# Mutating a nanobody against a YlxR domain protein

The target is a YlxR domain-containing protein from [Eubacterium] brachy: MTRRNKTPYPMRKCVGCNISKNKEELFRISCHNDEIKVDIDGKAMGRGVYLCKNEQCLDRAVKRKSFYRAYGKQLPEKEENWLREKIRKEKNE

The starting binder is a 114-residue nanobody (VHH): QVQLVESGGGLVQAGGSLRLSCAASGSILKNSLAGWYRQAPGKQRELVAAINSLGDTNYADSVKGRFTLSRDNAKNTVYLQMNSLKPEDTAVYYCNVFSGTDYWGQGTQVTVSS

Folding the sequences together gives this model.
Amino acid sequence: MTRRNKTPYPMRKCVGCNISKNKEELFRISCHNDEIKVDIDGKAMGRGVYLCKNEQCLDRAVKRKSFYRAYGKQLPEKEENWLREKIRKEKNE
Amino acid sequence: QVQLVESGGGLVQAGGSLRLSCAASGSILKNSLAGWYRQAPGKQRELVAAINSLGDTNYADSVKGRFTLSRDNAKNTVYLQMNSLKPEDTAVYYCNVFSGTDYWGQGTQVTVSS
Repeated sequence: MTRRNKTPYPMRKCVGCNISKNKEELFRISCHNDEIKVDIDGKAMGRGVYLCKNEQCLDRAVKRKSFYRAYGKQLPEKEENWLREKIRKEKNE
Repeated sequence: QVQLVESGGGLVQAGGSLRLSCAASGSILKNSLAGWYRQAPGKQRELVAAINSLGDTNYADSVKGRFTLSRDNAKNTVYLQMNSLKPEDTAVYYCNVFSGTDYWGQGTQVTVSS
């Protein structure tokens, strides 16, 4: 009987729901030089914060000030809008 | 307009079990984030267990292996099964459901005597 590793990729905790998932299932947000950005290619410098790719987790993270706790400031509106549009586009595809 | 009704708390001896229930008055549990928090006297409210709409869970280290969180979307209810209870589990337990905004129950007291 063979026992398999169930998680072939690194796990990260979503700040919206507090549940750990494969990193591939999550957006990464980073903060470097006091600038918060969505890290599209995984190469951005700075401490990462991770979110599930759904609006409930984004909304809860914003409502509970999870980015403020992590970075000392809120997720900027531009990045929030980008994330929301990406979620909605992928849901419709 | 949405109300959360908690039940199942009470007094229990160390080593015992309790099952907390949280019934929502509306059909909000589908696609929601749900969980239980607790607050002991003089302490801050802490997350005990969280569950997402897919049934994935996370637990505070202090309760792992002893508590089990589940959801029944047909009954619009979340459950916290609490086993091997310890006096340090004594607290007011609050149900939380997030669906666009946070909804909180009024709390149910759990008291574990030694």

The target site has two main parts: a loop and strand running from Gly16 to Lys21, and a stretch from Cys52 to Arg64 whose helix presents Gln56, Cys57, Asp59, Arg60, Lys63 and Arg64. Numbering is sequential along each chain, with no antibody scheme applied.

Every structure and outcome here is a computed view of the interface, and none is a lab measurement. Each design is built from and compared with the parent sequence, meaning the best one so far.

## Design 1: Phe98Asn

The binder's Phe98, in CDR3, lies against the target's Asp59, Arg60 and Lys63. Following Phe98Asn, the target is predicted to be bound far worse than by the parent sequence. No reliable pose emerges, and Phe98 stays. A small amide probably cannot replace a broad ring lying across the carbon stems of arginine and lysine.

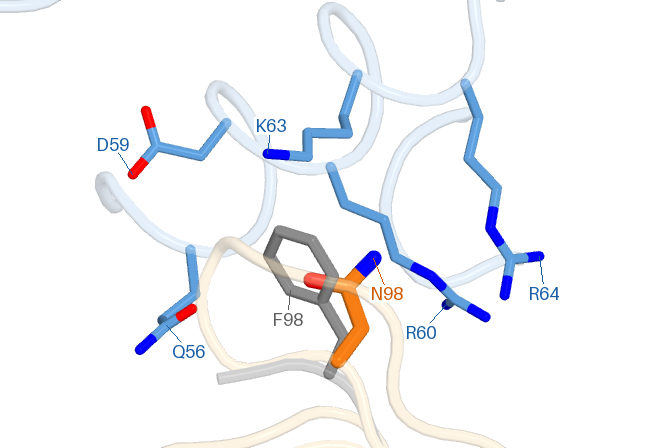
Phe98Asn laid onto the parent pose near target Asp59, Arg60 and Lys63, with the old side chain gray, the new one orange and target residues blue. These views use one predicted model apiece and draw its polar contacts as dashes; a bond that most other predictions lack is treated as absent in the text.

## Design 2: Leu33Ile and Thr101Asp

Leu33 in CDR1 contacts target Cys17, Cys57 and Arg60, while Thr101 in CDR3 only grazes target Lys63. Together, these mutations improve predicted affinity, and both are carried forward.

Ile33 keeps those contacts and adds target Gln56, and Asp101 forms a salt bridge with Lys63. In CDR2, Asn52 and Asp56 gain packing against target Cys17 and Lys21, respectively. Better shape fit, charge pairing or both could be responsible.

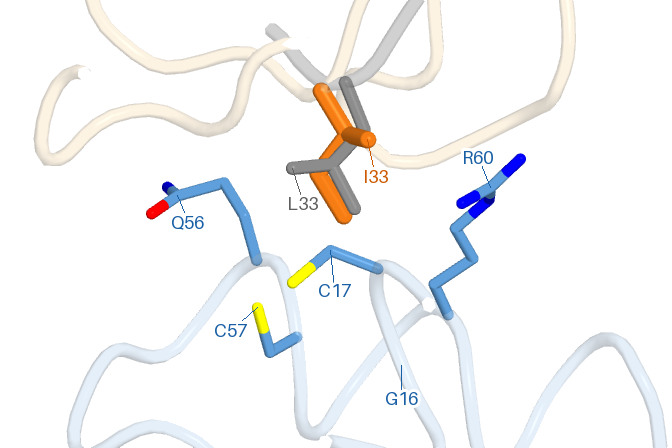
Leu33Ile beside target Cys17, Gln56, Cys57 and Arg60.

## Design 3: Ser32Phe

Ser32 in CDR1 makes only glancing contact with target Gln56. The Ser32Phe variant is modelled as neither a stronger nor a weaker binder than the parent sequence, and is not kept. The ring hardly engages Gln56 either. Binder Leu29 and Ser53 now rest against that glutamine, but Ile33 loses target Cys17, so the changes may cancel.

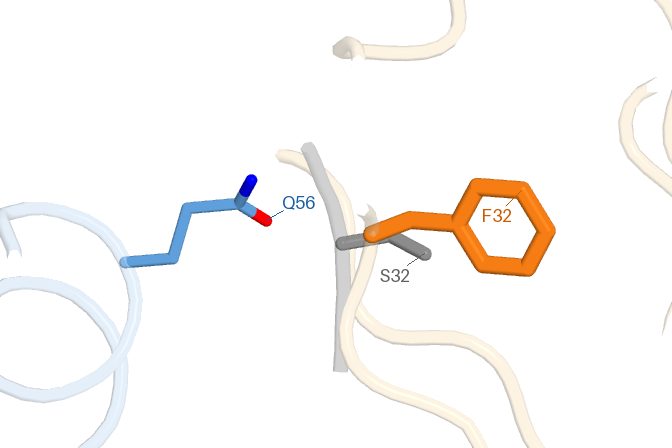
Ser32Phe beside target Gln56.

## Design 4: Ser32Ile

The same serine, at the fringe of target Gln56, now becomes a branched hydrophobic residue. The computed outcome for target engagement is essentially no change, so Ser32 remains. Ile32 finds no steady partner, although binder Ser53 gains packing and a hydrogen bond with Gln56. Extra hydrophobic bulk at position 32 seems to have little to grip.

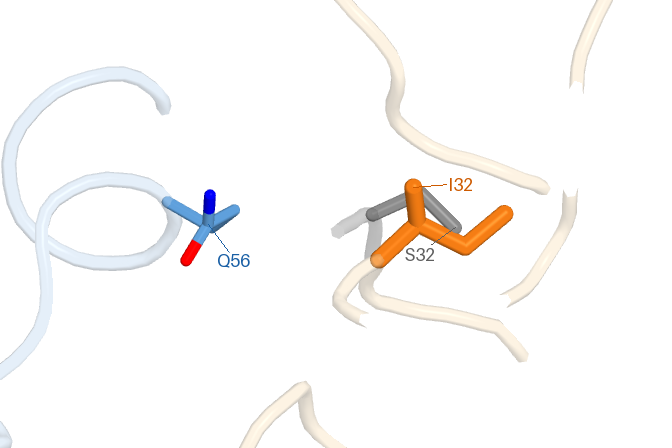
Ser32Ile beside target Gln56.

## Design 5: Phe98Lys and Asp101Ala

In CDR3, Phe98 covers target Asp59, Arg60 and Lys63, and Asp101 pairs with that lysine. Were the binder to take on both mutations, the expected result would be a large loss of binding. The complex cannot be placed with confidence, and the pair is dropped. Adding a positive charge and removing a negative one probably suits this basic helix poorly, quite apart from the lost ring.

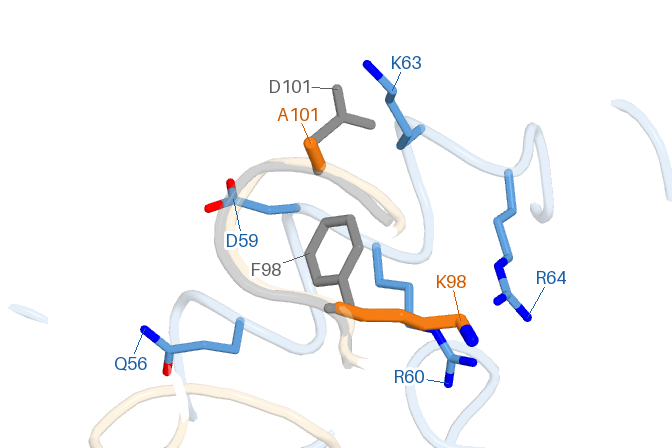
Phe98Lys and Asp101Ala laid onto the parent pose near target Asp59, Arg60, Lys63 and Arg64.

## Design 6: Ile33Tyr and Phe98Leu

Binder Ile33 sits against target Cys17, Gln56, Cys57 and Arg60, and Phe98 shares that arginine. Following these mutations, predicted binding is far worse, with no dependable pose, and neither is kept. Tyrosine may crowd its site, and leucine may cover the helix less well than a flat ring, but the effects cannot be separated.

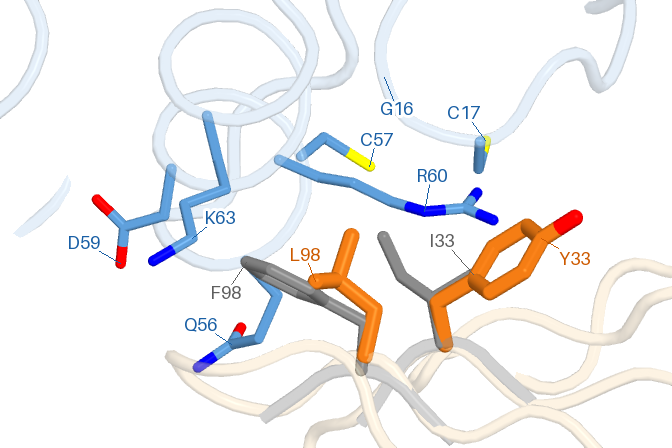
Ile33Tyr and Phe98Leu laid onto the parent pose near target Cys17, Cys57, Arg60 and Lys63.

## Design 7: Asn52Ala and Asn58Trp

Both CDR2 asparagines touch target Ile19. Asn52 also meets target Cys17, and Asn58 hydrogen-bonds to the backbone of target Asn18. This pair sharply weakens predicted affinity and is discarded. The pose is uncertain, so lost packing at 52 and excess bulk at 58 are only plausible explanations.

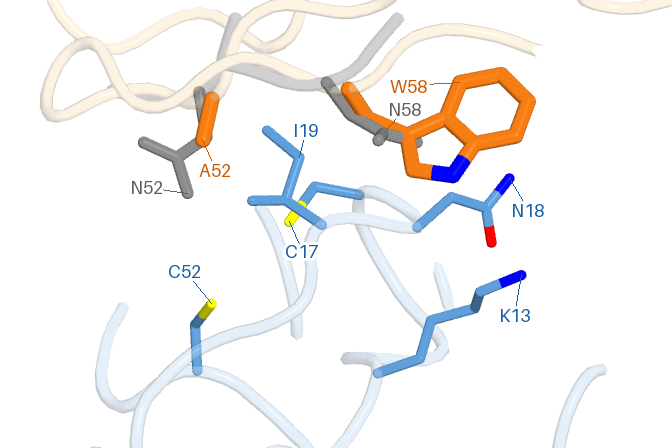
Asn52Ala and Asn58Trp with target Cys17, Asn18 and Ile19.

## Design 8: Asn58Arg and Phe98Leu

Binder Asn58 holds the target strand at Asn18 and Ile19, while Phe98 lies on the target helix. Built from the parent sequence, this variant is predicted to be much the weaker binder. It has no trustworthy pose and is set aside. Phe98Leu is the likelier cause, since every design so far lacking that ring fares badly.

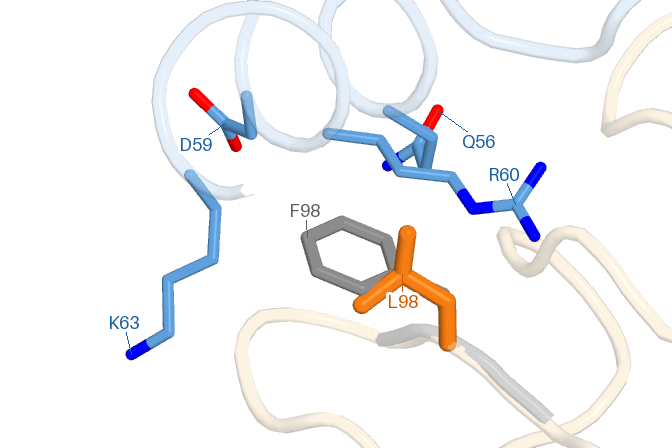
Phe98Leu laid onto the parent pose near target Gln56, Asp59, Arg60 and Lys63.

## Design 9: Ser53Gly and Asn58Arg

In CDR2, Ser53 skims target Asn54 and Gln56, and Asn58 contacts target Ile19 and the Asn18 backbone. The computed outcome is an improvement in binding, and this becomes the parent sequence.

Arg58 preserves both of the asparagine's contacts, and Gly53 only brushes Asn54. The backbone hydrogen bond to target Gln56 passes from binder Asn31 to Gly100. These contacts do not clearly explain the gain, though glycine may let the loop settle more comfortably.

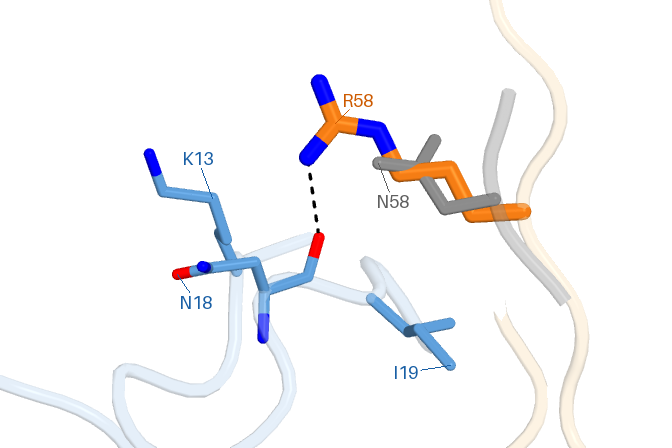
Asn58Arg with target Lys13, Asn18 and Ile19.

## Design 10: Gly53Ser

Binder Gly53, which scarcely reaches target Asn54, returns to serine while Arg58 stays. Were the binder to take on this reversion, it would suffer a large predicted loss of binding. The nanobody docks differently, with Ser53 hydrogen-bonding to target Glu85, outside the original site. Gly53 is retained. It appears to matter at least alongside Arg58, perhaps through backbone freedom or its small size.

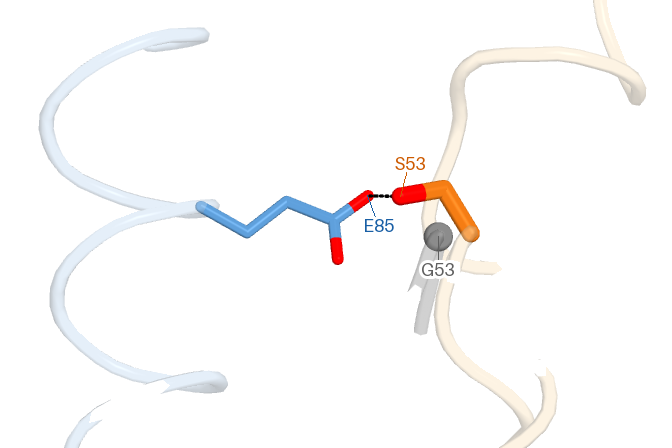
Gly53Ser near target Glu85, with the old binder laid onto the new pose.

## Design 11: Asp102Gln

Asp102 in CDR3 makes a salt bridge with target Arg64. Following Asp102Gln, the target is expected to be bound far worse, so the aspartate stays. No convincing pose is found. Glutamine can hydrogen-bond but is neutral and longer, which suggests that a well-placed negative charge matters here.

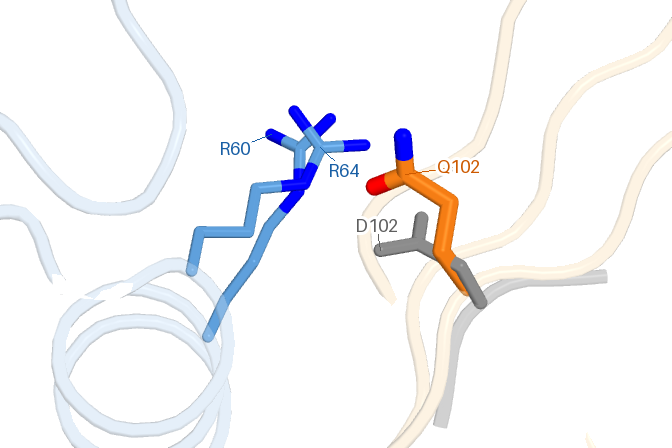
Asp102Gln laid onto the parent pose near target Arg60 and Arg64.

## Design 12: Ile33Val and Thr57Tyr

Binder Ile33 spans target Cys17, Gln56, Cys57 and Arg60, whereas Thr57 in CDR2 just grazes target Ile19. The combination weakens predicted affinity and is not carried forward. Val33 retains only Cys17, and Tyr57 remains marginal. The likely cost is that valine, one carbon smaller, no longer reaches the helix, although the tyrosine could contribute.

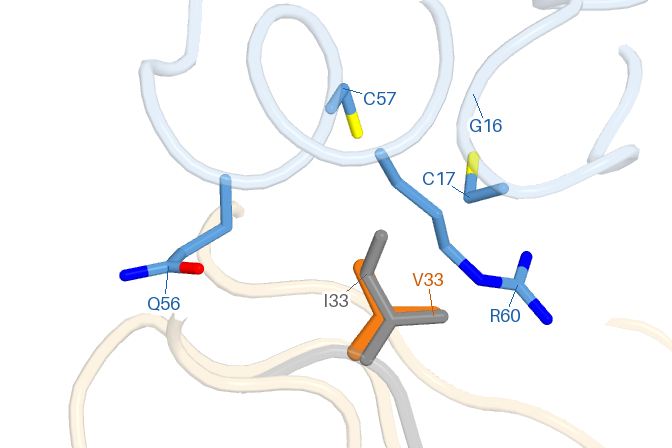
Ile33Val with target Cys17, Gln56, Cys57 and Arg60.

## Design 13: Arg58Asp

Binder Arg58 leans on target Ile19 and hydrogen-bonds to the Asn18 backbone. The charge-reversed variant is modelled as the stronger binder and becomes the parent sequence.

Asp58 keeps Ile19 and bonds instead to the backbone of target Ser20. Binder Ala50 now meets Ile19 too, and Asp102 adds a salt bridge to target Arg60. A short carboxylate is a good acceptor for a backbone NH, and it probably suits this positively charged target better than arginine does.

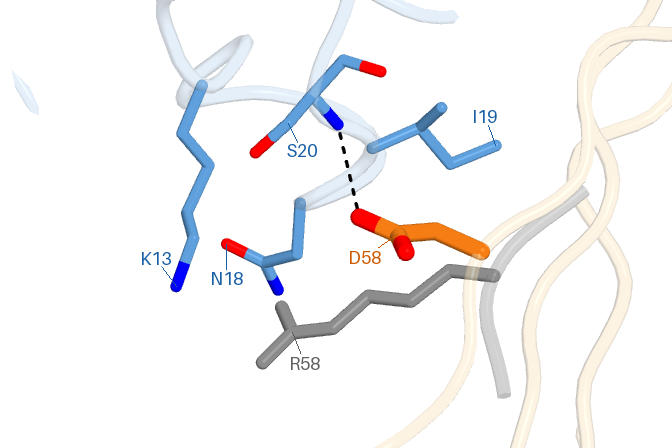
Arg58Asp with target Lys13, Asn18, Ile19 and Ser20.

## Design 14: Asn31Ser and Asp58Tyr

Asn31 in CDR1 lightly touches target Gln56, and binder Asp58 engages target Ile19 and Ser20. The predicted outcome is a loss of binding, so neither mutation stays. Ser31 is just as peripheral, while Tyr58 keeps Ile19 but lacks the Ser20 backbone bond. Losing that bond and the negative charge is the more likely cause.

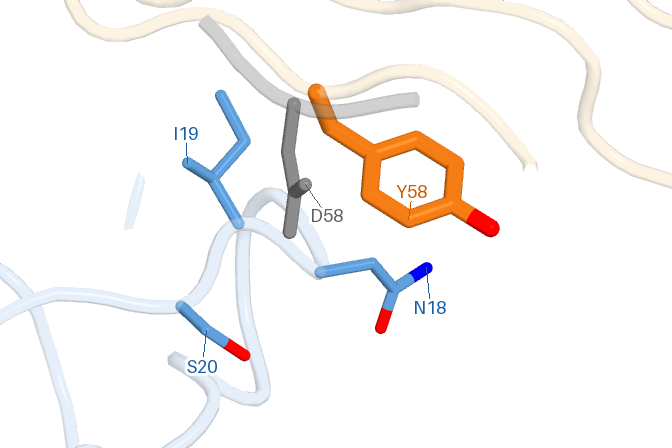
Asp58Tyr with target Asn18, Ile19 and Ser20.

## Design 15: Leu54Glu and Asp102Ile

Leu54 in CDR2 rests on target Asn54, and binder Asp102 bridges target Arg60 and Arg64. Were the binder to adopt both mutations, the modelled result would be weaker binding, so the parent sequence stands.

Glu54 gains a salt bridge to target Lys21, and Ile102 contacts target Lys63. Binder Asn31 regains its backbone bond to target Gln56, and binder Asp56 is no longer close to the like charge of target Glu25. These gains apparently cannot repay the loss of the arginine salt bridges.

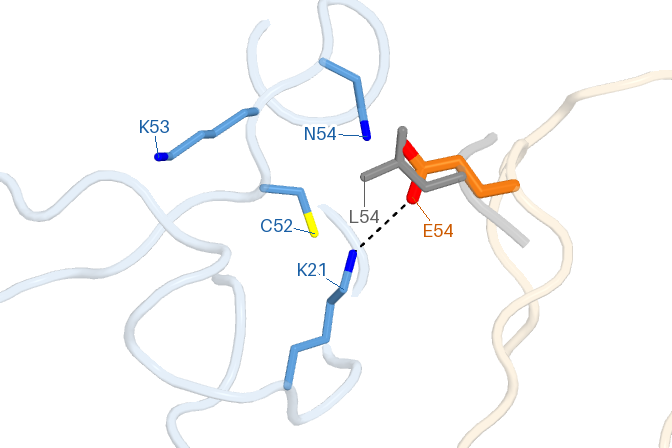
Leu54Glu with target Lys21, Cys52, Lys53 and Asn54.

## Design 16: Ile33His

Binder Ile33 nestles among target Cys17, Gln56, Cys57 and Arg60. Following Ile33His, predicted binding is far worse, and isoleucine stays. Histidine touches the same residues, so the contacts alone do not explain the drop. A flat, polar ring may fit poorly or be costly to bury here.

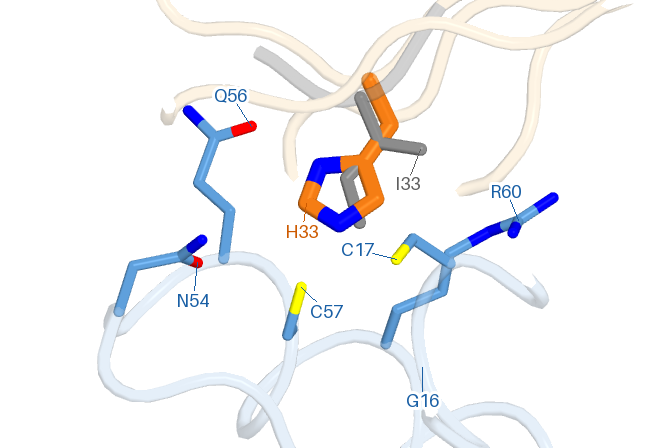
Ile33His with target Cys17, Gln56, Cys57 and Arg60.

## Design 17: Ile51Leu and Thr57Lys

Both CDR2 residues make only passing contact with target Ile19. These mutations leave predicted affinity about where it is, and are not adopted. Leu51 and Lys57 stay equally peripheral, which probably explains why even an added charge makes little difference.

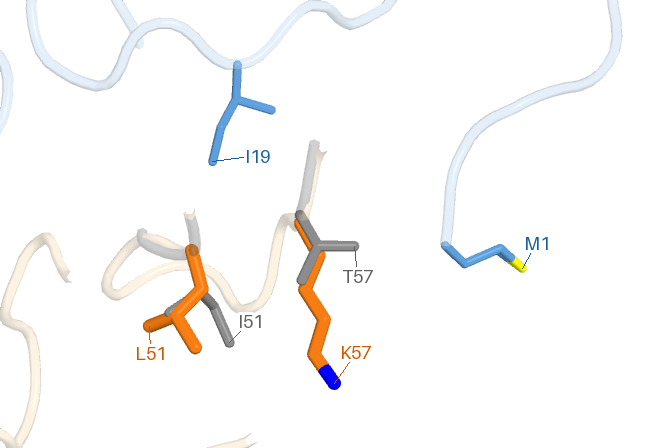
Ile51Leu and Thr57Lys with target Met1 and Ile19.

## Design 18: Ser99Tyr

Ser99 in CDR3 sits at the edge of target Gln56. The Ser99Tyr variant is computed to bind about as well as the parent sequence, and is not kept. Tyr99 does settle against Gln56, but extra contact with this polar side chain seems to be worth little.

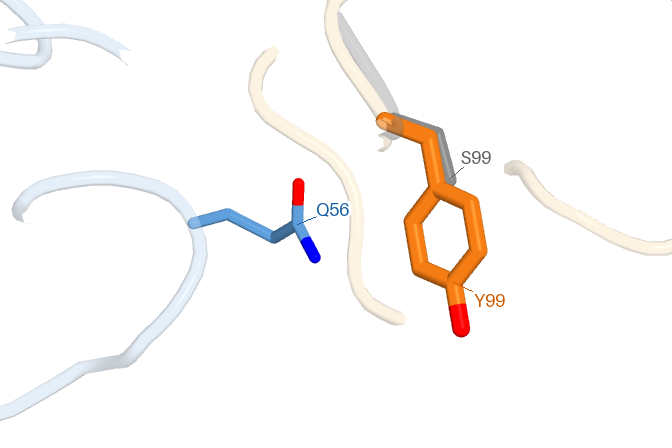
Ser99Tyr beside target Gln56.

## The final sequence and what the target wants

The best overall is design 13, which differs from the start by Leu33Ile, Ser53Gly, Asn58Asp and Thr101Asp. It is predicted to bind far better than the starting nanobody, with a confidently modelled interface.

Its sequence is: QVQLVESGGGLVQAGGSLRLSCAASGSILKNSIAGWYRQAPGKQRELVAAINGLGDTDYADSVKGRFTLSRDNAKNTVYLQMNSLKPEDTAVYYCNVFSGDDYWGQGTQVTVSS

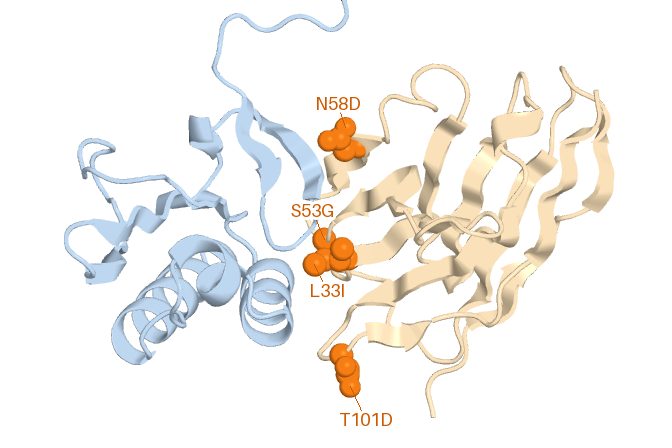
The final complex, with the target pale blue, the binder pale orange and side chains that differ from the start as orange spheres.

Against the target's basic helix, the predictions favor an aromatic ring with acids nearby. Binder Phe98 covers target Gln56, Asp59, Arg60 and Lys63, Asp101 pairs with Lys63, and Asp102 pairs with Arg60 and Arg64. Hydrogen bonds from binder Asn96 to target Arg60, and from the Gly100 backbone to target Gln56, complete this patch, though neither position is varied.

Between the helix and target Cys17, they favor an aliphatic side chain at binder position 33, with isoleucine in the best design. Along the target strand, they favor Asp58 bonding to the Ser20 backbone, with binder Ala50, Asn52 and Asp56 gathered around target Ile19 and glycine retained at 53.

The predictions argue against replacing binder Phe98, neutralizing Asp102 or putting histidine at 33. Valine or tyrosine at 33 and tyrosine at 58 also look unfavorable, though each appears only alongside another mutation. The substitutions tried at the binder's peripheral positions 32, 51, 57 and 99 bring no predicted gain.